The target was the phage head closure protein from Peptostreptococcus.

Target sequence: MKPNKKTSEELNSGLLEYGVKKTVRDEKKAVIGNRFVRLGFLKYKIKYFKHEDFTNYFGLETRVDLKIKVYKVKDLKMTQLIRIDNAYFDIVKMDDDLTGRFTYLYLQKRGGLDD

Starting binder sequence: EEDALLIRNQLENFKELKKMFKKMMPKFSKKQQKEIKKLLKELKKELEELLKAGAKPEDHEKALMKYYKKIMKVAQ

Every structure here is a computed model of the binder with its target, and every outcome is a prediction from those models, not a measurement.

## Variant 1: N9E

With N9E in its first helix, the design was expected to be a weaker binder than the starting sequence. Neither version could be placed reliably on the target, so no contacts could explain why exchanging a neutral amide for a negative charge was unfavorable. The starting sequence remained the working design.

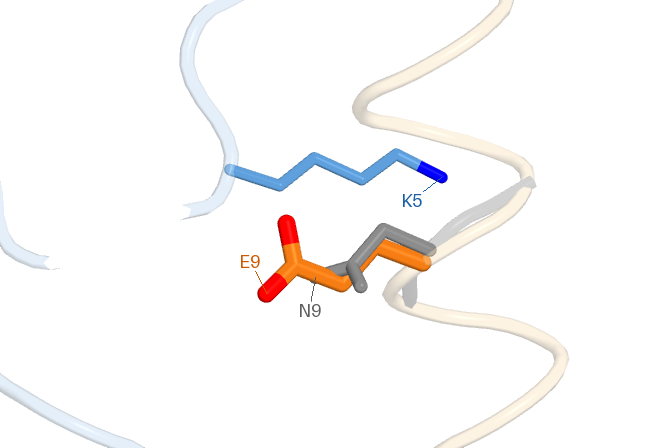
Binder substitution N9E is shown with the old binder overlaid on the new pose, the old side chain in gray, the new one in orange and target K5 in blue. The close-ups each come from a single predicted structure, whose polar contacts are dashed; the text follows the consensus of the predictions, so the two can differ.

## Variant 2: M20Q and E61D

Pairing M20Q in helix 1 with E61D in helix 3 was predicted to give a weaker binder. The first substitution made a hydrophobic side chain polar, and the second shortened an acidic one. The binder's placement was uncertain before and after, and the two effects could not be separated. Neither substitution was kept.

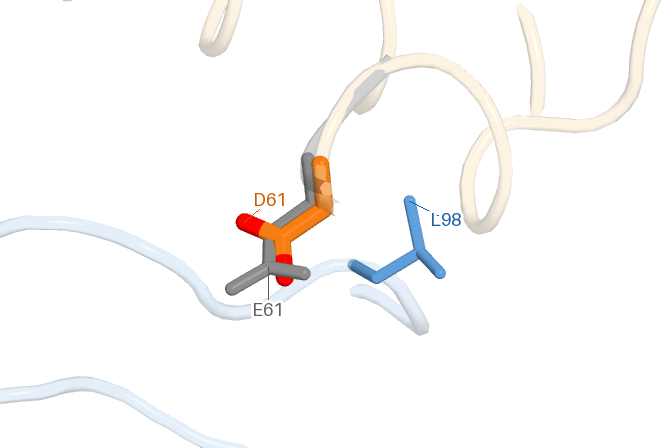
Binder substitution E61D is shown with target L98, with the old binder overlaid on the new pose.

## Variant 3: D3K and E12Q

The variant carrying D3K and E12Q, both in helix 1, was expected to be a weaker binder. Together they removed two negative charges and added a positive one, yet the models still gave no dependable binding arrangement from which to draw an explanation. The working design stayed as it was.

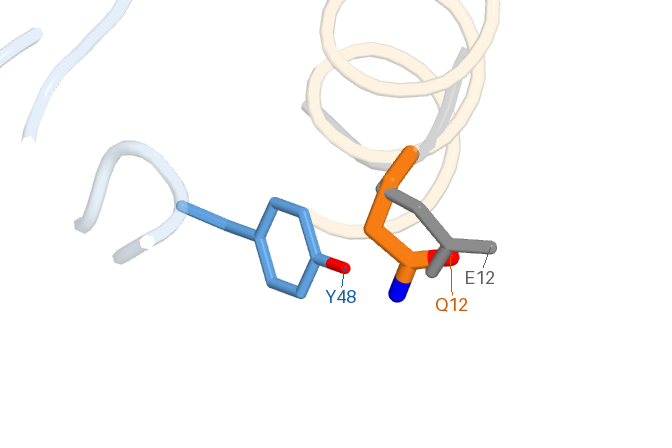
Binder substitution E12Q is shown with target Y48.

## Variant 4: M65R

M65R, in helix 3, was expected to make a much stronger binder. With methionine at this position, the binder had no well-defined place on the target. With arginine it did, and the new side chain lay against target F58 while forming a salt bridge with target E61.

Arginine has a stretch of nonpolar carbons ending in a positively charged group. That combination plausibly suited a spot where a phenylalanine on a target helix sat near a glutamate in the adjoining loop, since methionine could have offered only the nonpolar contact. M65R entered the working design.

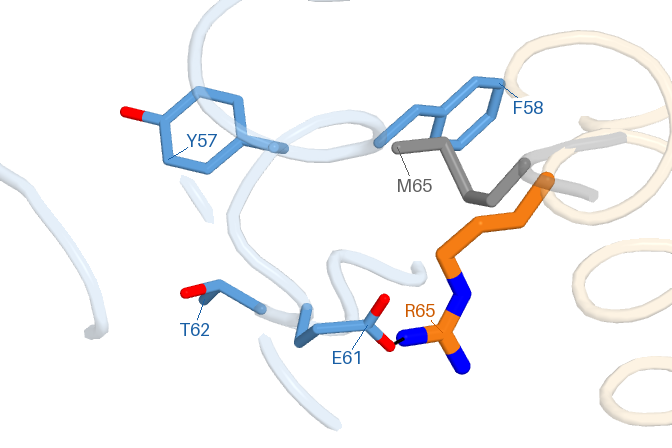
Binder substitution M65R is shown with target Y57, F58, E61 and T62.

## Variant 5: Y68F

Y68F, also in helix 3, gave what was expected to be a weaker binder than the new working design. Both rings rested against target F54 and F58. Elsewhere, binder L6 gained contact with target D65, and binder N13 with target F54.

These contacts did not explain the decline. The tyrosine hydroxyl, the only chemical difference, may have suited a partly polar environment at the edge of the aromatic patch. Binder Y68 was retained.

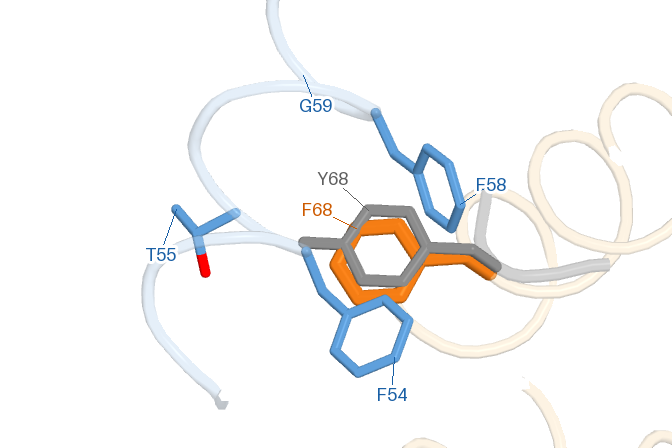
Binder substitution Y68F is shown with target F54, T55, F58 and G59.

## Variant 6: R65F

A much weaker binder was expected from R65F in helix 3. The phenylalanine kept the contact with target F58 and also reached target F49, F54 and Y57, but the salt bridge to target E61 was gone. In helix 1, binder L6 gained contact with target D65, while binder L5 lost target I46 and binder E16 and M20 both lost target F54.

Touching more aromatic residues evidently did not make up for these losses. The arginine's charge may have helped hold the binder in a position that also suited helix 1. The working design kept R65.

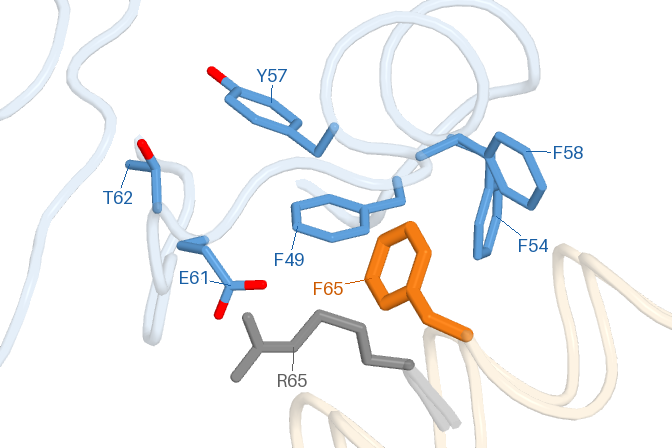
Binder substitution R65F is shown with target F49, F54, Y57, F58, E61 and T62.

## Variant 7: M20E

The helix 1 substitution M20E was predicted to yield a weaker binder. Methionine had touched both H51 and F54 on the target helix, whereas glutamate touched only H51. A flexible, nonpolar side chain can settle against a phenyl ring, while a carboxylate prefers to stay in water, which probably accounted for the lost contact. Binder M20 stayed in place.

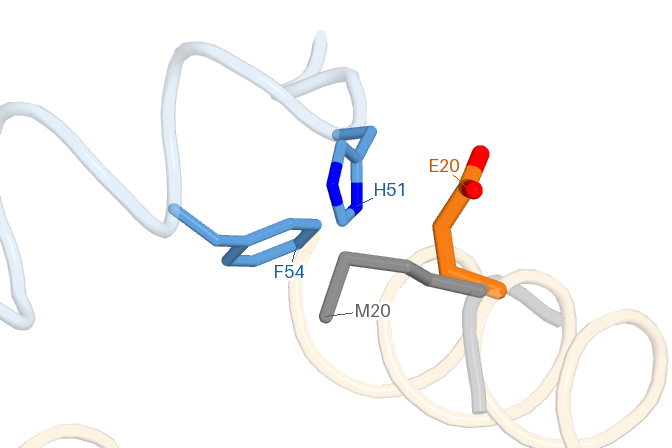
Binder substitution M20E is shown with target H51 and F54.

## Variant 8: E1S and E61Y

With E1S at its amino terminus and E61Y in helix 3, the design was expected to be a stronger binder. Binder position 1 made no lasting target contact as either residue. At binder position 61, tyrosine preserved the glutamate's contacts with target F58 and R63 and added a hydrogen bond to the backbone of target V64. Binder R65 also gained a hydrogen bond to the backbone of target F58, and binder L5 and L6 came against target L66 and D65, respectively.

Tyrosine offers a ring for nonpolar contact and a hydroxyl for hydrogen bonding, a reasonable match for a site combining an aromatic side chain with accessible loop backbone. That made E61Y the likelier contributor, although no variant separated it from E1S. Both were carried into the working design.

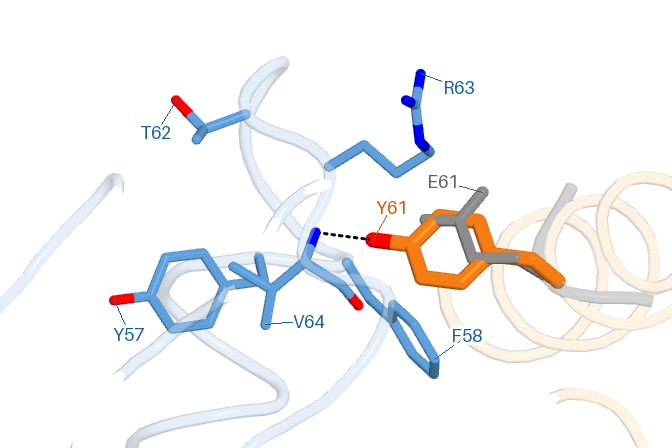
Binder substitution E61Y is shown with target Y57, F58, T62, R63 and V64.

## Variant 9: L64F

L64F, in helix 3, was expected to produce a weaker binder. Leucine had touched target F58, and the larger phenylalanine reached target F54 as well. However, binder Y61 traded its hydrogen bond to the backbone of target V64 for one to the backbone of target Y57, and binder Q10 lost its bond to the backbone of target D65. The added bulk may have nudged these polar groups out of their preferred positions. Binder L64 was kept.

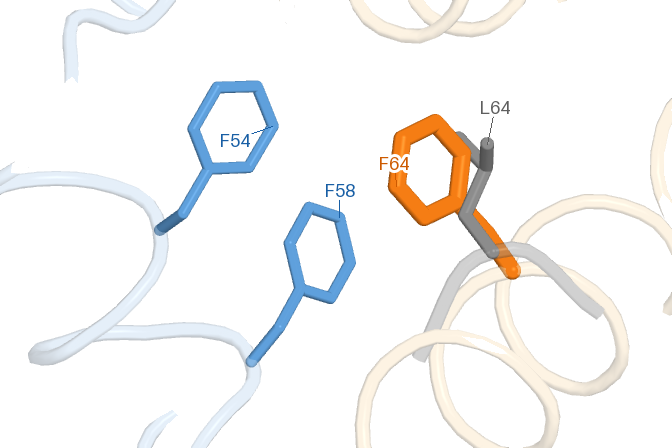
Binder substitution L64F is shown with target F54 and F58.

## Variant 10: L6Y

The variant with L6Y in helix 1 was expected to be a much weaker binder. Leucine had nestled among D65, L66, F89 and K109 on the target's strands, while tyrosine only grazed F89. Binder L5 also lost contact with target L66, and binder N9 with target Y48. The long, rigid side chain seemed unable to occupy the space that leucine had filled, disturbing nearby parts of the helix as a result. The substitution was dropped.

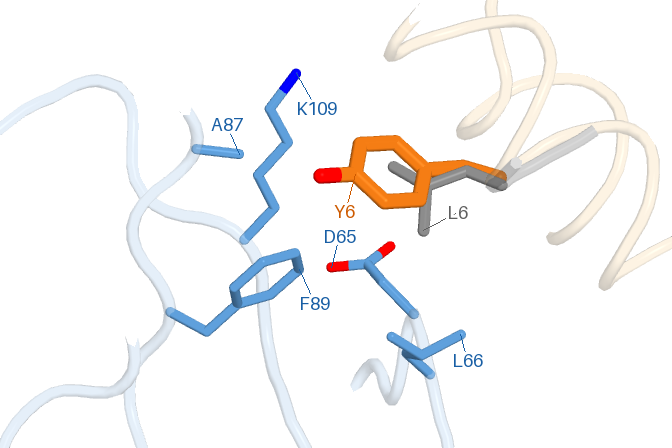
Binder substitution L6Y is shown with target D65, L66, A87, F89 and K109.

## Variant 11: L6M

L6M, at the same position, was also predicted to give a far weaker binder. Methionine retained the contacts with target D65, L66, F89 and K109, so the differences lay elsewhere. Binder N9 shifted from target Y48 to I46 and lost its hydrogen bond to the backbone of target D65. Binder E16 gained contact with target Y48, and binder Y61 gained a hydrogen bond to the backbone of target Y57.

Hydrophobic character alone appeared insufficient here. Leucine's compact, branched shape may have seated the helix in a way that unbranched methionine could not, and it stayed in the working design.

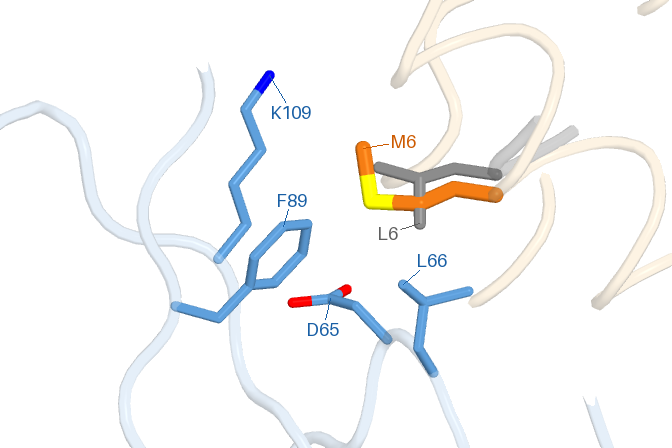
Binder substitution L6M is shown with target D65, L66, F89 and K109.

## Variant 12: N13E

Introducing N13E in helix 1 was expected to make a much weaker binder. Asparagine had touched target F49 and formed a hydrogen bond to its backbone. Glutamate touched target Y48 and F49 but lacked that bond. Binder L5 also lost target I46 and L66, and binder Q10 lost its hydrogen bond to the backbone of target D65. A new contact between binder M24 and target H51 did not compensate, nor did hydrogen bonds from binder Y61 to the target Y57 backbone and from binder Y68 to target T55.

An asparagine amide can donate a hydrogen bond to a backbone carbonyl, which a charged glutamate side chain cannot do. That difference, along with the extra length, may have unsettled the helix. Binder N13 was retained.

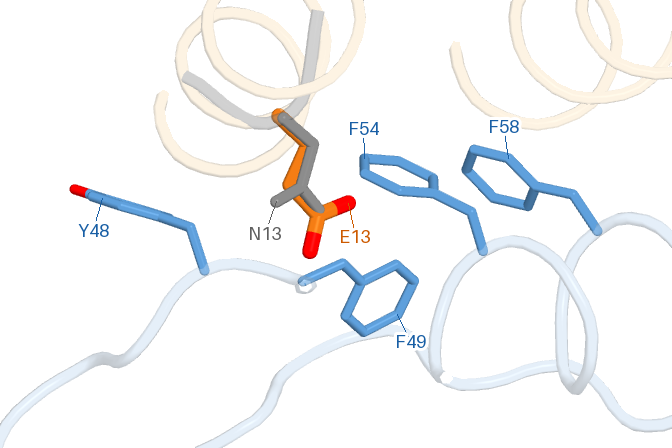
Binder substitution N13E is shown with target Y48, F49, F54 and F58.

## Variant 13: D3Y and N13E

Combining D3Y with N13E in helix 1 was expected to give a far weaker binder. In the working design, D3 had only brushed target K109, while N13 had bonded to the backbone of target F49. The variant could no longer be positioned reliably, so its contacts were unknown. N13E had already been damaging alone, and D3Y did not rescue it. Neither was adopted.

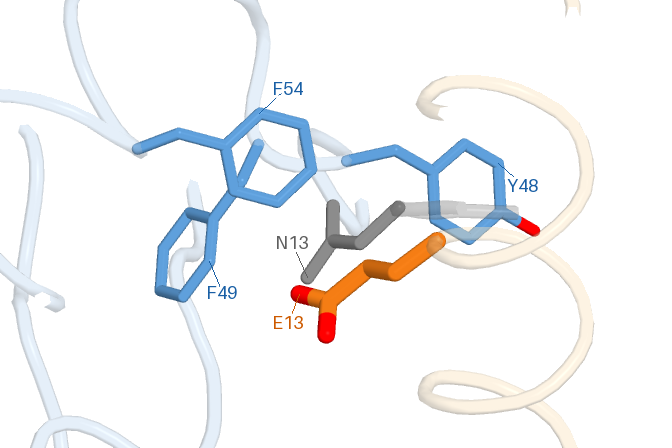
Binder substitution N13E is shown with target Y48, F49 and F54.

## Variant 14: L5F

For L5F in helix 1, the expectation was a weaker binder. Phenylalanine met the same target strand residues as leucine, I46 and L66, but neighboring binder L6 lost its contacts with target D65 and L66. The ring found no new partner and may have propped this part of the helix away from the surface. The working design kept L5.

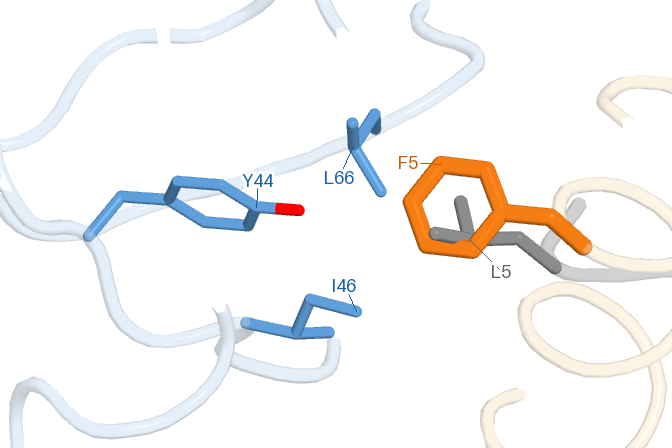
Binder substitution L5F is shown with target Y44, I46 and L66.

## Variant 15: E2V

E2V, near the start of helix 1, was expected to make a stronger binder. Glutamate had touched target A87, and valine held that contact while also reaching target F89. Both target residues are nonpolar, so a small hydrophobic side chain probably suited them better than a carboxylate did. No contacts were lost elsewhere, and E2V joined the working design.

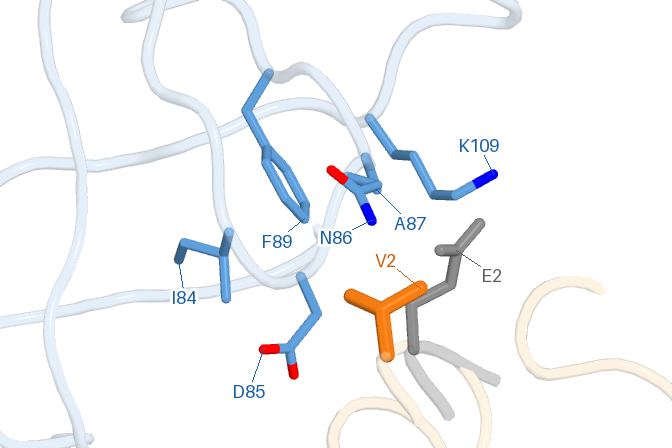
Binder substitution E2V is shown with target I84, D85, N86, A87, F89 and K109.

## Variant 16: L6F

With L6F in helix 1, the updated design was predicted to become a much weaker binder. Phenylalanine kept leucine's contacts with target L66 and F89 but lost D65 and K109. Binder L5 lost target L66, and binder N9 moved from target Y48 to I46, giving up its hydrogen bond to the backbone of target D65. Binder E16 picked up target Y48.

Because phenylalanine lacks a hydroxyl, that group alone was unlikely to explain the earlier tyrosine result. Together with methionine, the two rings pointed to a site selective for leucine's shape. Binder L6 remained.

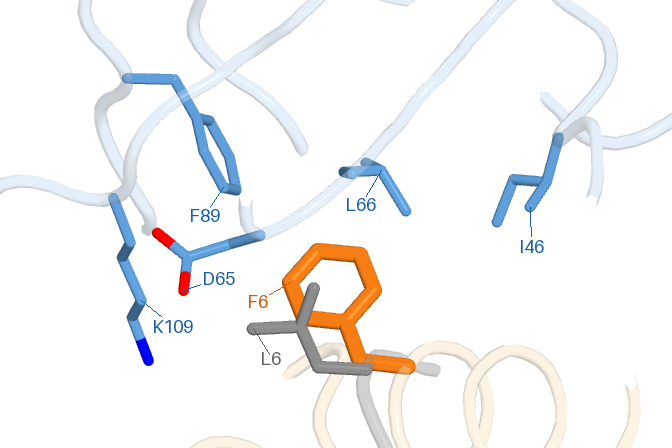
Binder substitution L6F is shown with target I46, D65, L66, F89 and K109.

## Variant 17: L64Y and R65P

The helix 3 pair L64Y and R65P was expected to give a weaker binder. Both new residues still touched target F58, but proline lacked arginine's salt bridge to target E61 and its hydrogen bonds to the backbones of target F58 and L60. Binder Y61 switched its backbone hydrogen bonding from target V64 to Y57 and T62. In helix 1, binder N13 gained target Y48, binder L5 lost target L66, and binder Q10 lost its bond to the target D65 backbone.

The missing polar interactions, proline's tendency to distort helices and tyrosine's bulk could each have contributed. Neither substitution was kept.

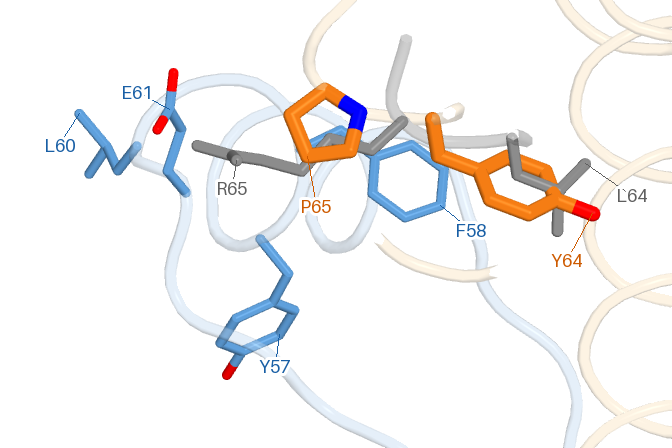
Binder substitutions R65P and L64Y are shown with target Y57, F58, L60 and E61.

## Variant 18: L6Y and L17W

L6Y and L17W together, both in helix 1, were expected to produce a far weaker binder. Binder L6 had sat among target D65, L66, F89 and K109, and binder L17 against target F54. With both enlarged, the models offered no trustworthy placement. L6Y had been strongly unfavorable by itself, so the effect of tryptophan could not be judged. The working design was unchanged.

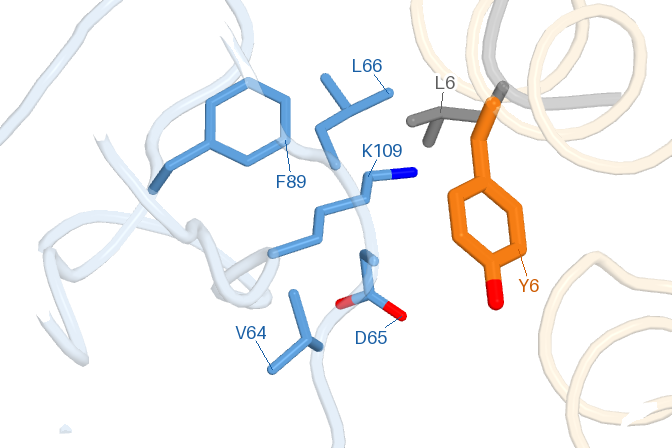
Binder substitution L6Y is shown with target V64, D65, L66, F89 and K109.

## The resulting design

The best design overall was variant 15, which carried E1S, E2V, E61Y and M65R. It had a confidently modeled interface and was expected to be a much stronger binder than the starting sequence.

Final binder sequence: SVDALLIRNQLENFKELKKMFKKMMPKFSKKQQKEIKKLLKELKKELEELLKAGAKPEDHYKALRKYYKKIMKVAQ

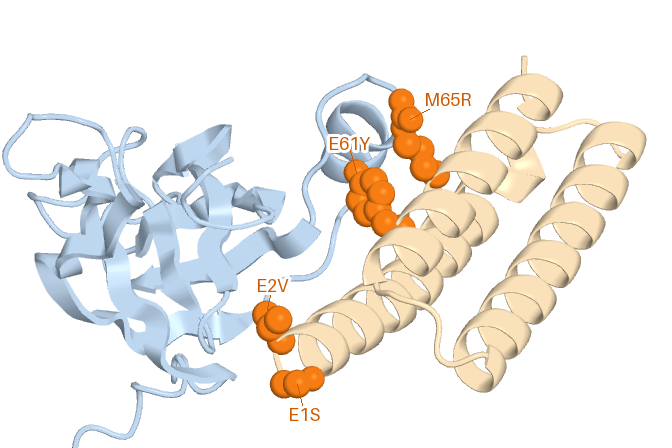
The whole final complex is shown with the target in pale blue, the binder in pale orange and the side chains that differ from the start as orange spheres.

## What the predictions favored

Around the target's F54 and F58 and the loop beyond them, the predictions favored side chains that combined nonpolar surface with a polar tip. The clearest case was binder R65, which lay against target F58, paired with target E61 and bonded to nearby backbone. Binder Y61 reached the backbone of target V64, and tyrosine was preferred to phenylalanine at binder position 68. Nonpolar binder L17, M20 and L64 covered more of this aromatic patch.

On the target's strands, the models favored compact, branched hydrophobic residues: binder V2 against target A87 and F89, binder L5 against target I46 and L66, and especially binder L6 among target D65, L66, F89 and K109. Between the two patches, the neutral amide residues N9, Q10 and N13 of the binder supplied hydrogen bonds to the backbones of target D65 and F49.

The predictions argued against aromatic replacements for binder leucines 5, 6 and 64, methionine at binder position 6, glutamate at binder positions 13 and 20, and giving up binder R65. A larger side chain that touched more of the target was often a poor trade when it displaced a backbone hydrogen bond or the salt bridge.